# Side-chain swaps in a nanobody modelled against Rotaria endonuclease V

Target, endonuclease V from Rotaria (possibly a single domain): MASKKASNNKKKETCLNVEIKDFIEFGNQIDTNDLLPKWAQEQENMVPSIITDIDQIEQPIKYIAGLDISFVKESNKAVASMIIFDYETLNIVAKISIYCIIHTPYISGYLAFREAPVFMKIIDIQKEHCPHLVPQVILMDGNGVWHPRRAGIASHFGVLSGIPCFGVSKKVLNTDGITREKIEELLAEKAPEKDQYFEVNGDSGNILGIAYNVTGSVKSAVYISVGHKITLKTACDIFKSVTKYRNCEPIRQADLLSREIVAQLS

Starting binder, a 118-residue nanobody (VHH): QVKLEESGGGLVQAGGSLRLSCAASGSTDDLYGMGWFRQAPGKEREFVADIYLRAGSTYYADSVKGRFTIYRDNYKNTVYLQMNSLKPEDTAVYYCNARNLVTIEEYWGQGTQVTVSS

Co-folded model of the target and the binder:
């Protein structure tokens, strides 16, 4: 991995700002009880299409992006954001936000059916407004194959979009024998200091992802899991290159933008 | 609304081939997946193959993997199922399915009969 050079005085983050304020509606007000078996089957059906054993990333990597959604408290209103970075300089070259009404409920293990449609629409907006700033890799807040059916948001979105992507989560999703308590014990043993990490295997022997000690505290580790068209090694290398001090910048900046706008709507 | 029109069914000898077509019309901009299911007499409808329309990713039921291929013609909003090495147990009515990304609605065609004789 080439070292990233900080650029302090060359360019401002205001190159492009796209904000779609007309609310886009997602889902409908239907009883999801009939959908859960179909959703679980769709997750199982897509797993063979998820590519994790080889990188299919167009080289050289020039742009990467982070995605996030923030919700207005006690409301179906949300803001989805995409922050596009120049990979070499880590300068932000685009900020894209869309206002949403999301009727699909949150159901544990099925987050992607709520959020992937929104992310697919923000990709459409990106292609329309800044077609020359196509990210080669997308970082997502959440999990990829670290998931009960191995089809978390990053893998689901990856299969739908065809874009290489991986997940970074601050929360442990209990699956395959791995719990928060177990992983914190393993972190204390295998990665007790800042910037140490290790591959996490489930009870089945499957690799779930990487536990990465970003701060030197096992309580604040992050969990990296492959999504699609990327190997875990490459995902970890990209994560290291875009994580400054204690923050994965593509995801942090996407979260900040969406939460800032949500605060204005509240 | 989305209308799905299947075609290409018929009678074929074991070991032969058929190509099914499903043309989607109407409000198709937000379809994200299209696929095929089949139903033999007295049995439940079962999954056959699916394609994710933007990425082109495909997946198949184990019973047809290696023999059937699903693919899309983007110009005509049409999905095809190439069925090779057909067996009598492939005999069924084949239904096209399409799914809307935004509304989560599901659409079904009327079905096309495939009959594989010994």
């Amino acid at each position: 991995m080439a070292s990233k050079k900080a650029s302090n005085n060359k360019k401002k983050e205001t190159c492009l700002n796209v904000e779609i304020k007309d609310f886009i509606e997602f889902g409908n007000q239907i009883d999801t009880n009939d959908l859960l078996p179909k959703w679980a089957q769709e997750q199982e059906n897509m797993v063979p299409s998820i590519i994790t054993d080889i990188d299919q990333i167009e080289q050289p990597i020039k742009y990467i992006a982070g995605l996030d959604i923030s919700f207005v408290k006690e409301s179906n209103k949300a803001v989805a954001s995409m922050i596009i970075f120049d990979y070499e300089t880590l300068n932000i070259v685009a900020k894209i936000s869309i206002y949403c009404i999301i009727h699909t409920p949150y159901i544990s293990g099925y987050l992607a059916f709520r959020e992937a449609p929104v992310f697919m629409k923000i990709i459409d907006i990106q292609k329309e407004h800044c077609p020359h700033l196509v990210p080669q890799v997308i970082l997502m807040d959440g999990n990829g194959v670290w998931h009960p059916r191995r089809a978390g948001i990053a893998s689901h979105f990856g299969v739908l979009s065809g874009i290489p992507c991986f997940g970074v989560s601050k929360k442990v999703l209990n699956t395959d024998g791995i719990t928060r308590e177990k992983i914190e014990e393993l972190l204390a043993e295998k990665a007790p200091e800042k910037d140490q990490y290790f591959e996490v295997n489930g009870d089945s022997g499957n690799i779930l992802g990487i536990a990465y000690n970003v701060t030197g505290s096992v309580k604040s580790a992050v969990y990296i899991s492959v999504g699609h068209k990327i190997t875990l090694k490459t995902a970890c290398d990209i994560f290291k290159s875009v994580t400054k001090y204690r923050n994965c910048e593509p995801i942090r900046q996407a979260d900040l933008l969406s939460r800032e706008i949500v605060a204005q709507l509240s | 609304q989305v209308k799905l029109e299947e075609s290409g069914g018929g009678l074929v000898q074991a070991g032969g081939s058929l190509r099914l077509s499903c043309a989607a019309s109407g409000s198709t901009d937000d379809l994200y997946g299209m696929g095929w299911f089949r139903q033999a007499p007295g049995k439940e409808r079962e999954f056959v193959a699916d394609i994710y329309l933007r990425a082109g990713s495909t997946y198949y039921a184990d019973s047809v993997k290696g023999r059937f291929t699903i693919y899309r013609d983007n110009y005509k909003n049409t999905v095809y199922l190439q069925m090779n090495s057909l067996k009598p147990e492939d005999t069924a009515v084949y239904y096209c399915n399409a799914r809307n990304l935004v509304t989560i609605e599901e659409y079904w065609g009327q079905g096309t009969q495939v009959t594989v004789s010994s």

The target site comprised helical surfaces around Glu42, Met120 and Leu160, plus a strand and loop running from Glu25 to Ile30. The binder reached it through its three complementarity-determining regions (CDRs). Numbering is sequential along each chain and follows no antibody scheme.

All structures and effects on binding are a computational model's estimates, not measurements. Each candidate was built from, and compared with, the best design so far, called the reference.

## 1. Y32R, S57A and T103D

This candidate, carrying Y32R, S57A and T103D, was predicted to bind far worse than the reference. Binder Tyr32 (CDR1) had hydrogen-bonded to target Glu42 and rested against Leu160. Binder Ser57 (CDR2) had only grazed the target, while Thr103 (CDR3) had made a backbone hydrogen bond to target Asn28. No reliable binding pose emerged, and the loss could not be assigned to one swap.

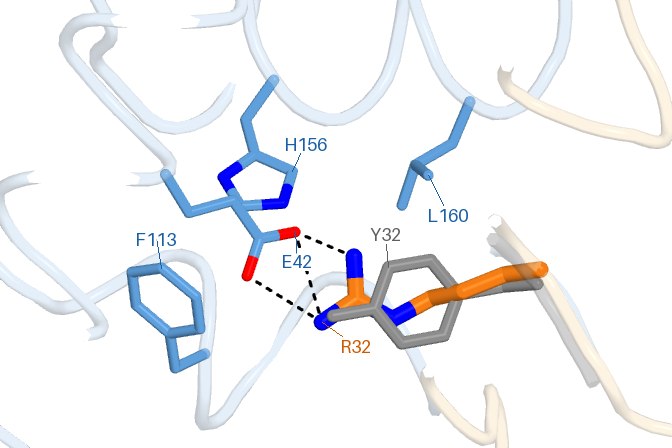
Y32R with target Glu42, Phe113, His156 and Leu160; close-ups show the old side chain in gray, the new in orange and target residues in blue. The close-ups each come from a single predicted structure, whose polar contacts are dashed; the text counts only contacts that most of the models share.

## 2. I104F

I104F was expected to have essentially no effect on affinity. Binder Ile104 (CDR3) had brushed target Asn28 and Leu35, whereas the larger phenylalanine packed against Leu35, Trp39 and Phe113. Binder Asp30 lost its salt bridge to target Lys121, which may have offset the added hydrophobic contact. The swap was not kept.

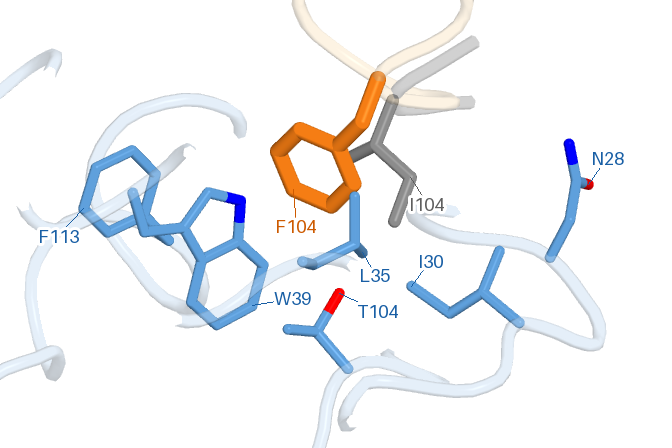
I104F with target Asn28, Ile30, Leu35, Trp39, Thr104 and Phe113.

## 3. Y52H, L101T and E105Y

With Y52H, L101T and E105Y in place, the modelled binder fell far short of the reference. Binder Tyr52 (CDR2) had hydrogen-bonded to target Glu42 and lain against Met46, Val159 and Leu160. In CDR3, Leu101 had covered target Pro117 and Met120, and Glu105 had made little contact. The candidate could not be placed with confidence. Smaller, more polar residues at 52 and 101 may have weakened hydrophobic packing, but neither swap was isolated.

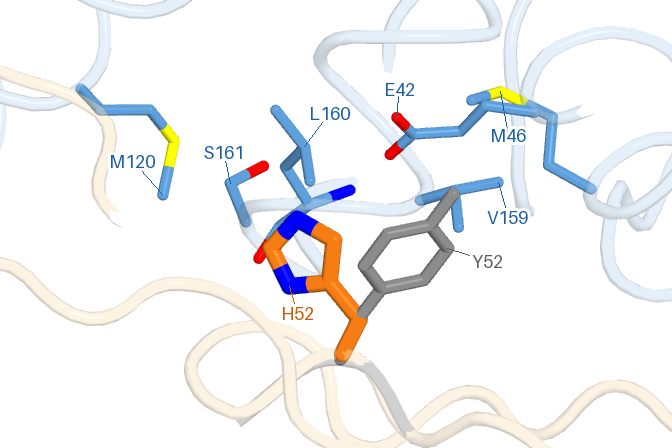
Y52H, overlaid on the reference pose, with target Glu42, Met46, Met120, Val159, Leu160 and Ser161.

## 4. I104Y

With I104Y, predicted affinity rose, and the candidate became the reference. Unlike the loosely engaged isoleucine, binder Tyr104 packed against target Phe113 and Pro117 and hydrogen-bonded to the Phe113 backbone. The salt bridge from binder Asp30 disappeared, as it had with phenylalanine, so the hydroxyl's hydrogen bond plausibly distinguished the two rings.

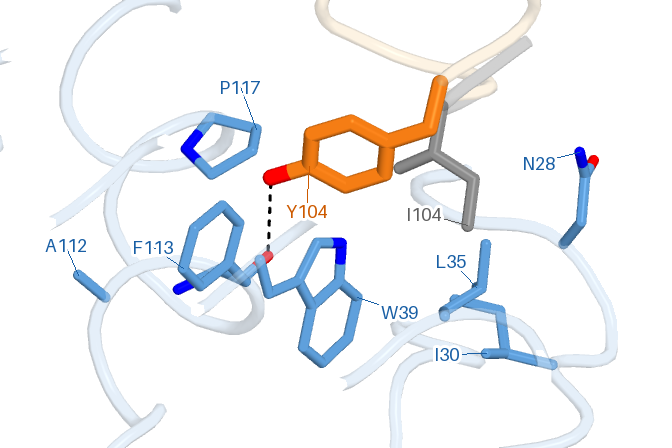
I104Y with target Asn28, Ile30, Leu35, Trp39, Ala112, Phe113 and Pro117.

## 5. Y59S

The binder carrying Y59S outperformed the reference in predicted binding and replaced it. In CDR2, Tyr59 had leaned on target Asn45, and serine instead hydrogen-bonded to that residue's backbone. Binder Ser57 gained a hydrogen bond to the target Val159 backbone, while framework Phe47 and CDR3 Arg99 packed against target Asn45 and Glu42, respectively. Removing the bulky ring probably let this face sit closer.

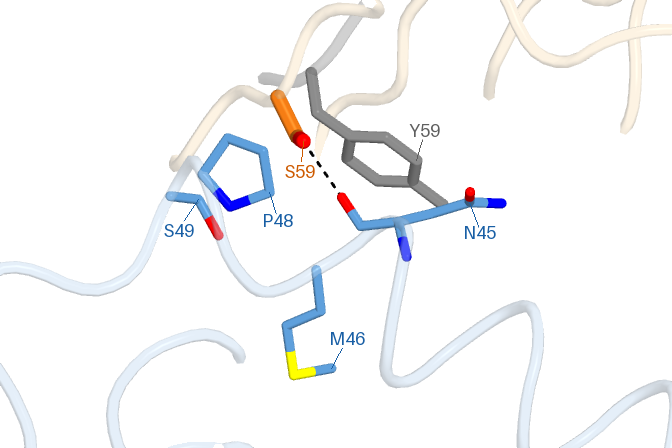
Y59S with target Asn45, Met46, Pro48 and Ser49.

## 6. R54F

The computed effect of R54F on affinity was negligible. Binder Arg54 (CDR2) had lain against target Met120 and formed a salt bridge with Asp124. Phenylalanine preserved only the Met120 contact, suggesting that the charge pair was dispensable or that the ring compensated for it. Arginine was retained.

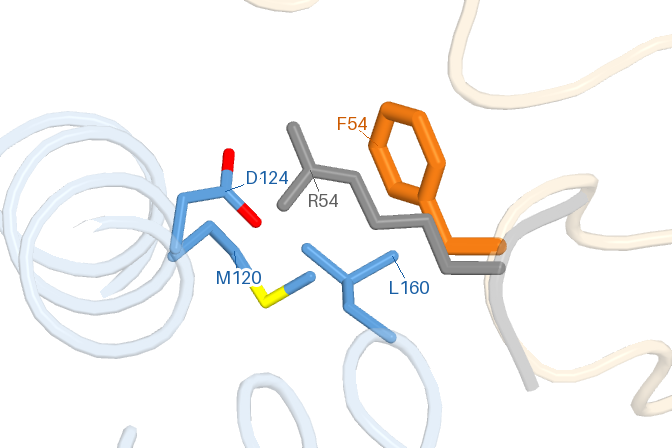
R54F with target Met120, Asp124 and Leu160.

## 7. Y52D

With Y52D in place, the binder was predicted to underperform the reference severely. Its Tyr52 ring had packed against target Met46, Val159 and Leu160, and the aspartate variant yielded no dependable pose. A short, charged side chain would be poorly suited to this hydrophobic patch and might also repel nearby target Glu42.

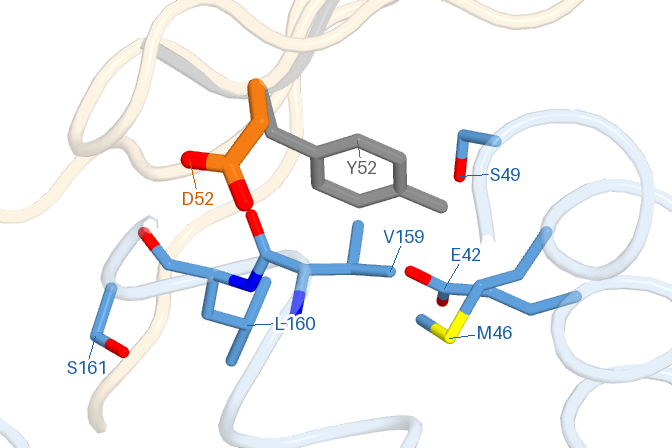
Y52D, overlaid on the reference pose, with target Glu42, Met46, Ser49, Val159, Leu160 and Ser161.

## 8. Y104R

With Y104R, predicted affinity fell sharply. Arginine still touched target Phe113 and formed a salt bridge with Glu42, but gave up the tyrosine's backbone hydrogen bond and Pro117 contact. Binder Thr103 gained a hydrogen bond to target Asn28, yet Ser57 lost its bond to target Val159, and binder Tyr32 and Arg99 stopped packing on Glu42. The new charge may have disturbed the existing partners of Glu42.

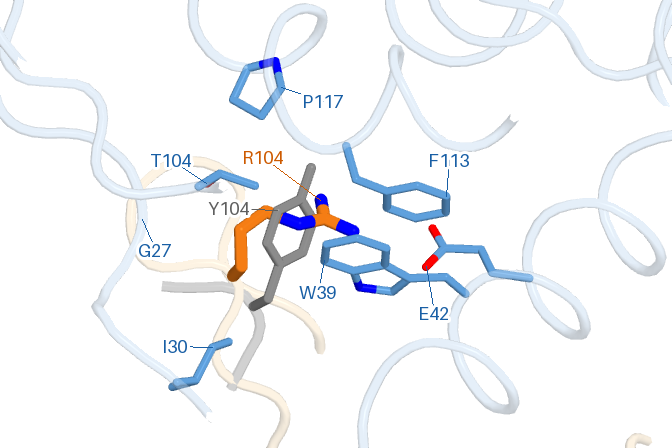
Y104R with target Gly27, Ile30, Trp39, Glu42, Thr104, Phe113 and Pro117.

## 9. R54K, S57T and Y104G

The candidate combining R54K, S57T and Y104G outperformed the reference in predicted binding, and all three swaps were carried forward. Binder Lys54 preserved the contacts with target Met120 and Asp124. Binder Thr57 kept the hydrogen bond to the target Val159 backbone and added packing against that residue.

Glycine abandoned the tyrosine's contacts with target Phe113 and Pro117, and binder Tyr32 and Arg99 no longer packed on target Glu42. However, binder Thr103 now paired backbone to backbone with target Asn28 and Gln29, and binder Glu105 rested against Gln29. Glycine's flexibility may have allowed CDR3 to settle along this loop, although no swap could be credited individually.

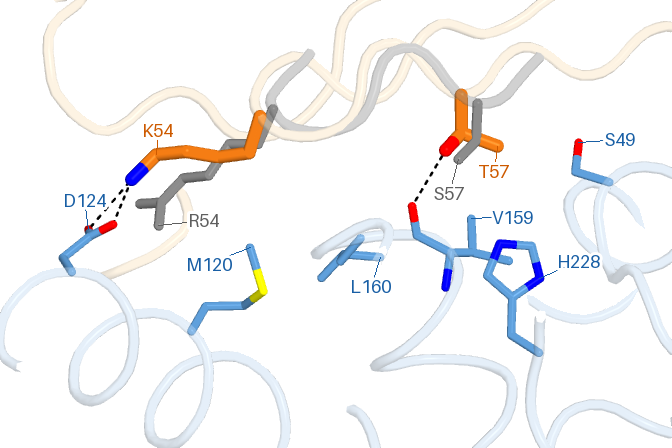
R54K and S57T with target Ser49, Met120, Asp124, Val159, Leu160 and His228.

## 10. Y32F

The predicted effect of Y32F on affinity was strongly detrimental. Binder Phe32 packed against target Glu42 and Leu160 but lacked the hydroxyl that had hydrogen-bonded to Glu42. Binder Thr103 also lost its pairing with target Asn28 and Gln29. The hydroxyl may therefore have helped position the binder beyond CDR1 itself.

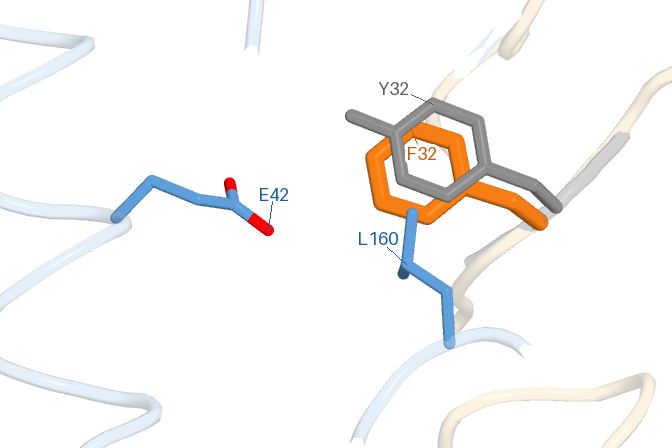
Y32F with target Glu42 and Leu160.

## 11. Y32K

With Y32K in place, the modelled binder trailed far behind the reference. Lysine kept the contact with target Leu160 and replaced the tyrosine's hydrogen bond to Glu42 with a salt bridge. Binder Asp50 no longer sat near the like-charged Glu42, but binder Tyr52 lost its hydrogen bond there, and Thr103 bonded differently to target Asn28. Together with Y32F, this suggested that position 32 needed both ring and hydroxyl.

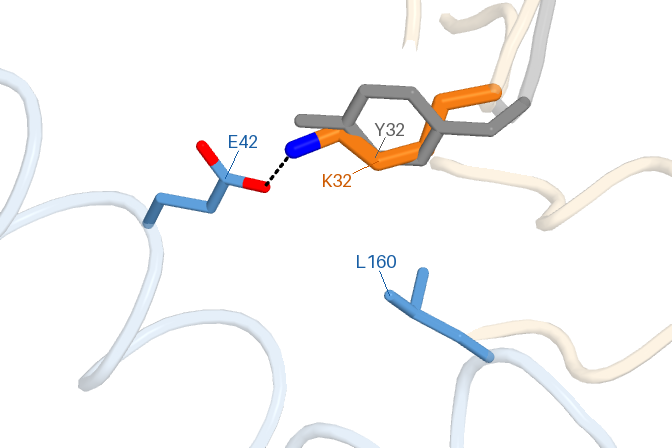
Y32K with target Glu42 and Leu160.

## 12. D30G, L101M and E105Y

With D30G, L101M and E105Y, computed affinity dropped steeply. In the binder, Gly30 lost the aspartate's marginal contact with target Lys121, and Met101 touched target Met120 but no longer Pro117. Binder Tyr105 lay along target Phe26, Gly27 and Asn28, where the glutamate had met Gln29. The whole binder adopted a different pose, so these local changes could not identify the cause.

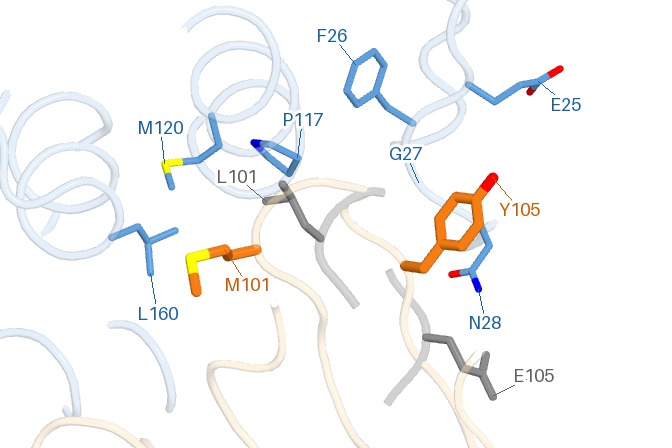
L101M and E105Y with target Glu25, Phe26, Gly27, Asn28, Pro117, Met120 and Leu160.

## 13. T57I

The binder carrying T57I was predicted to bind much more weakly than the reference. Isoleucine packed against target Ser49 and Val159 but could not reproduce the threonine's hydrogen bond to the Val159 backbone. Binder Tyr52 also lost its bond to target Glu42, and Lys54 its packing on target Met120. A small hydroxyl-bearing residue apparently seated CDR2 better than a larger hydrophobic one.

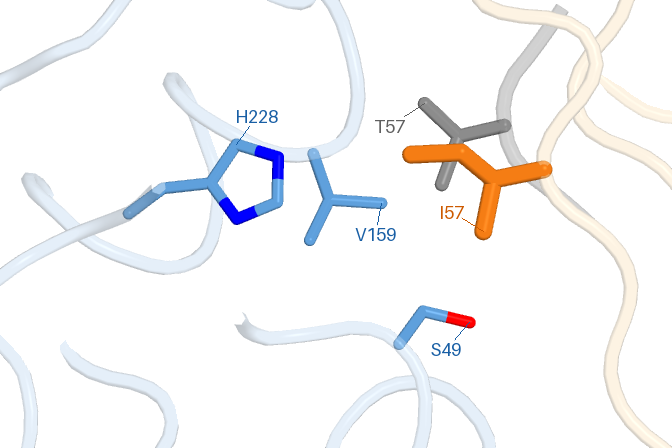
T57I with target Ser49, Val159 and His228.

## 14. S59Y

The expected effect of S59Y on affinity was a large loss. The restored binder tyrosine packed on target Asn45 in place of serine's hydrogen bond to its backbone. Binder Phe47 lost its Asn45 contact, and Tyr32 its hydrogen bond to target Glu42. This mirrored candidate 5 and supported the inference that the ring crowded this face.

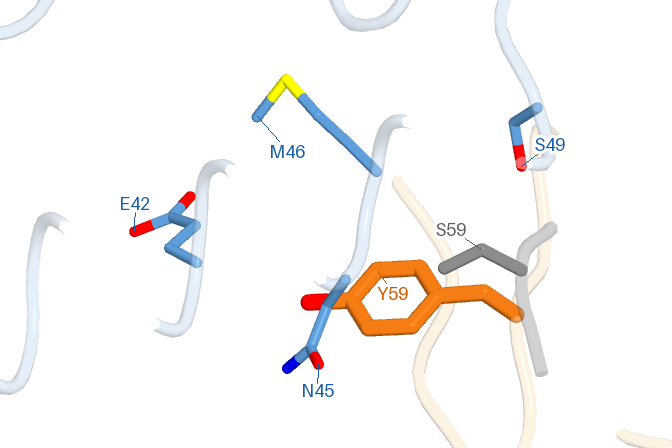
S59Y with target Glu42, Asn45, Met46 and Ser49.

## 15. T58I

With T58I in place, the binder roughly matched the reference in predicted binding. In CDR2, Thr58 had made a backbone hydrogen bond to target Ser49, which isoleucine only skimmed. Binder Tyr32 gained packing on target Glu42, while Thr103 lost its contacts with target Asn28 and Gln29. These changes did not readily explain the unchanged result, and threonine was retained.

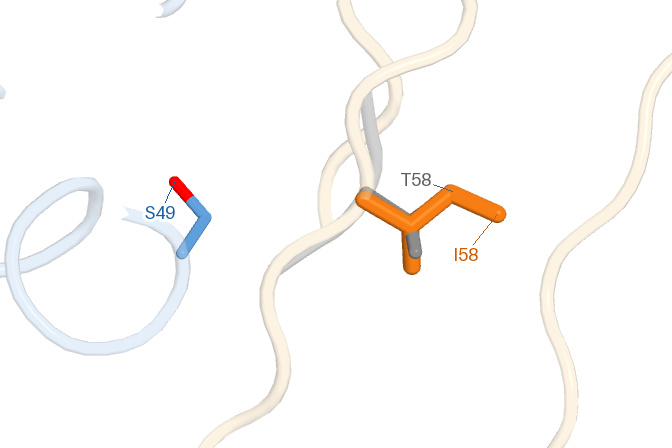
T58I with target Ser49.

## Final design and preferences of the site

Candidate 9 was the best overall, with a confidently modelled interface and much better predicted binding than the starting binder. Its net swaps were R54K, S57T, Y59S and I104G.

Final binder: QVKLEESGGGLVQAGGSLRLSCAASGSTDDLYGMGWFRQAPGKEREFVADIYLKAGTTSYADSVKGRFTIYRDNYKNTVYLQMNSLKPEDTAVYYCNARNLVTGEEYWGQGTQVTVSS

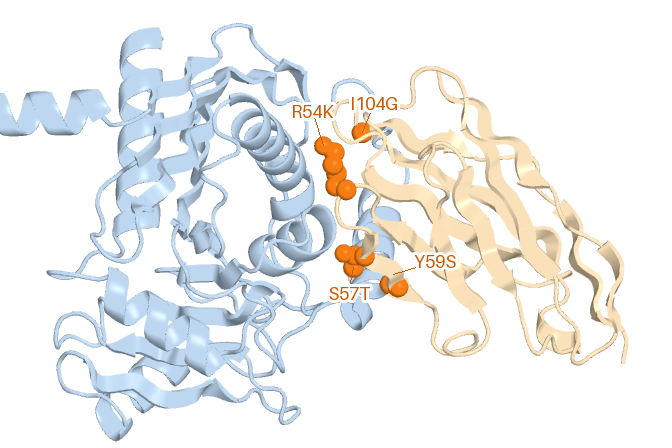
The final complex, with the target in pale blue, the binder in pale orange and side chains differing from the start as orange spheres.

The predictions favored tyrosines at binder positions 32 and 52, each hydrogen-bonding to target Glu42 while covering the hydrophobic surface around Leu160. They also favored small hydroxyl-bearing residues at 57 and 59, able to reach the target backbone at Val159 and Asn45. Positions 54 and 58 were more tolerant, although every residue tried at 54 packed on target Met120.

In CDR3, position 104 worked either as a tyrosine against target Phe113 or, alongside R54K and S57T, as a glycine with binder Thr103 following the target loop. Binder Leu101 covered target Pro117 and Met120, and binder Arg99 and Glu106 formed salt bridges with target Glu42 and Lys38, though none of these three was tested alone.

The predictions argued against removing the hydroxyl at 32, placing aspartate at 52, and adding bulk at 57 or 59. They also disfavored new positive charges at 32 or 104, even when these formed a salt bridge with target Glu42.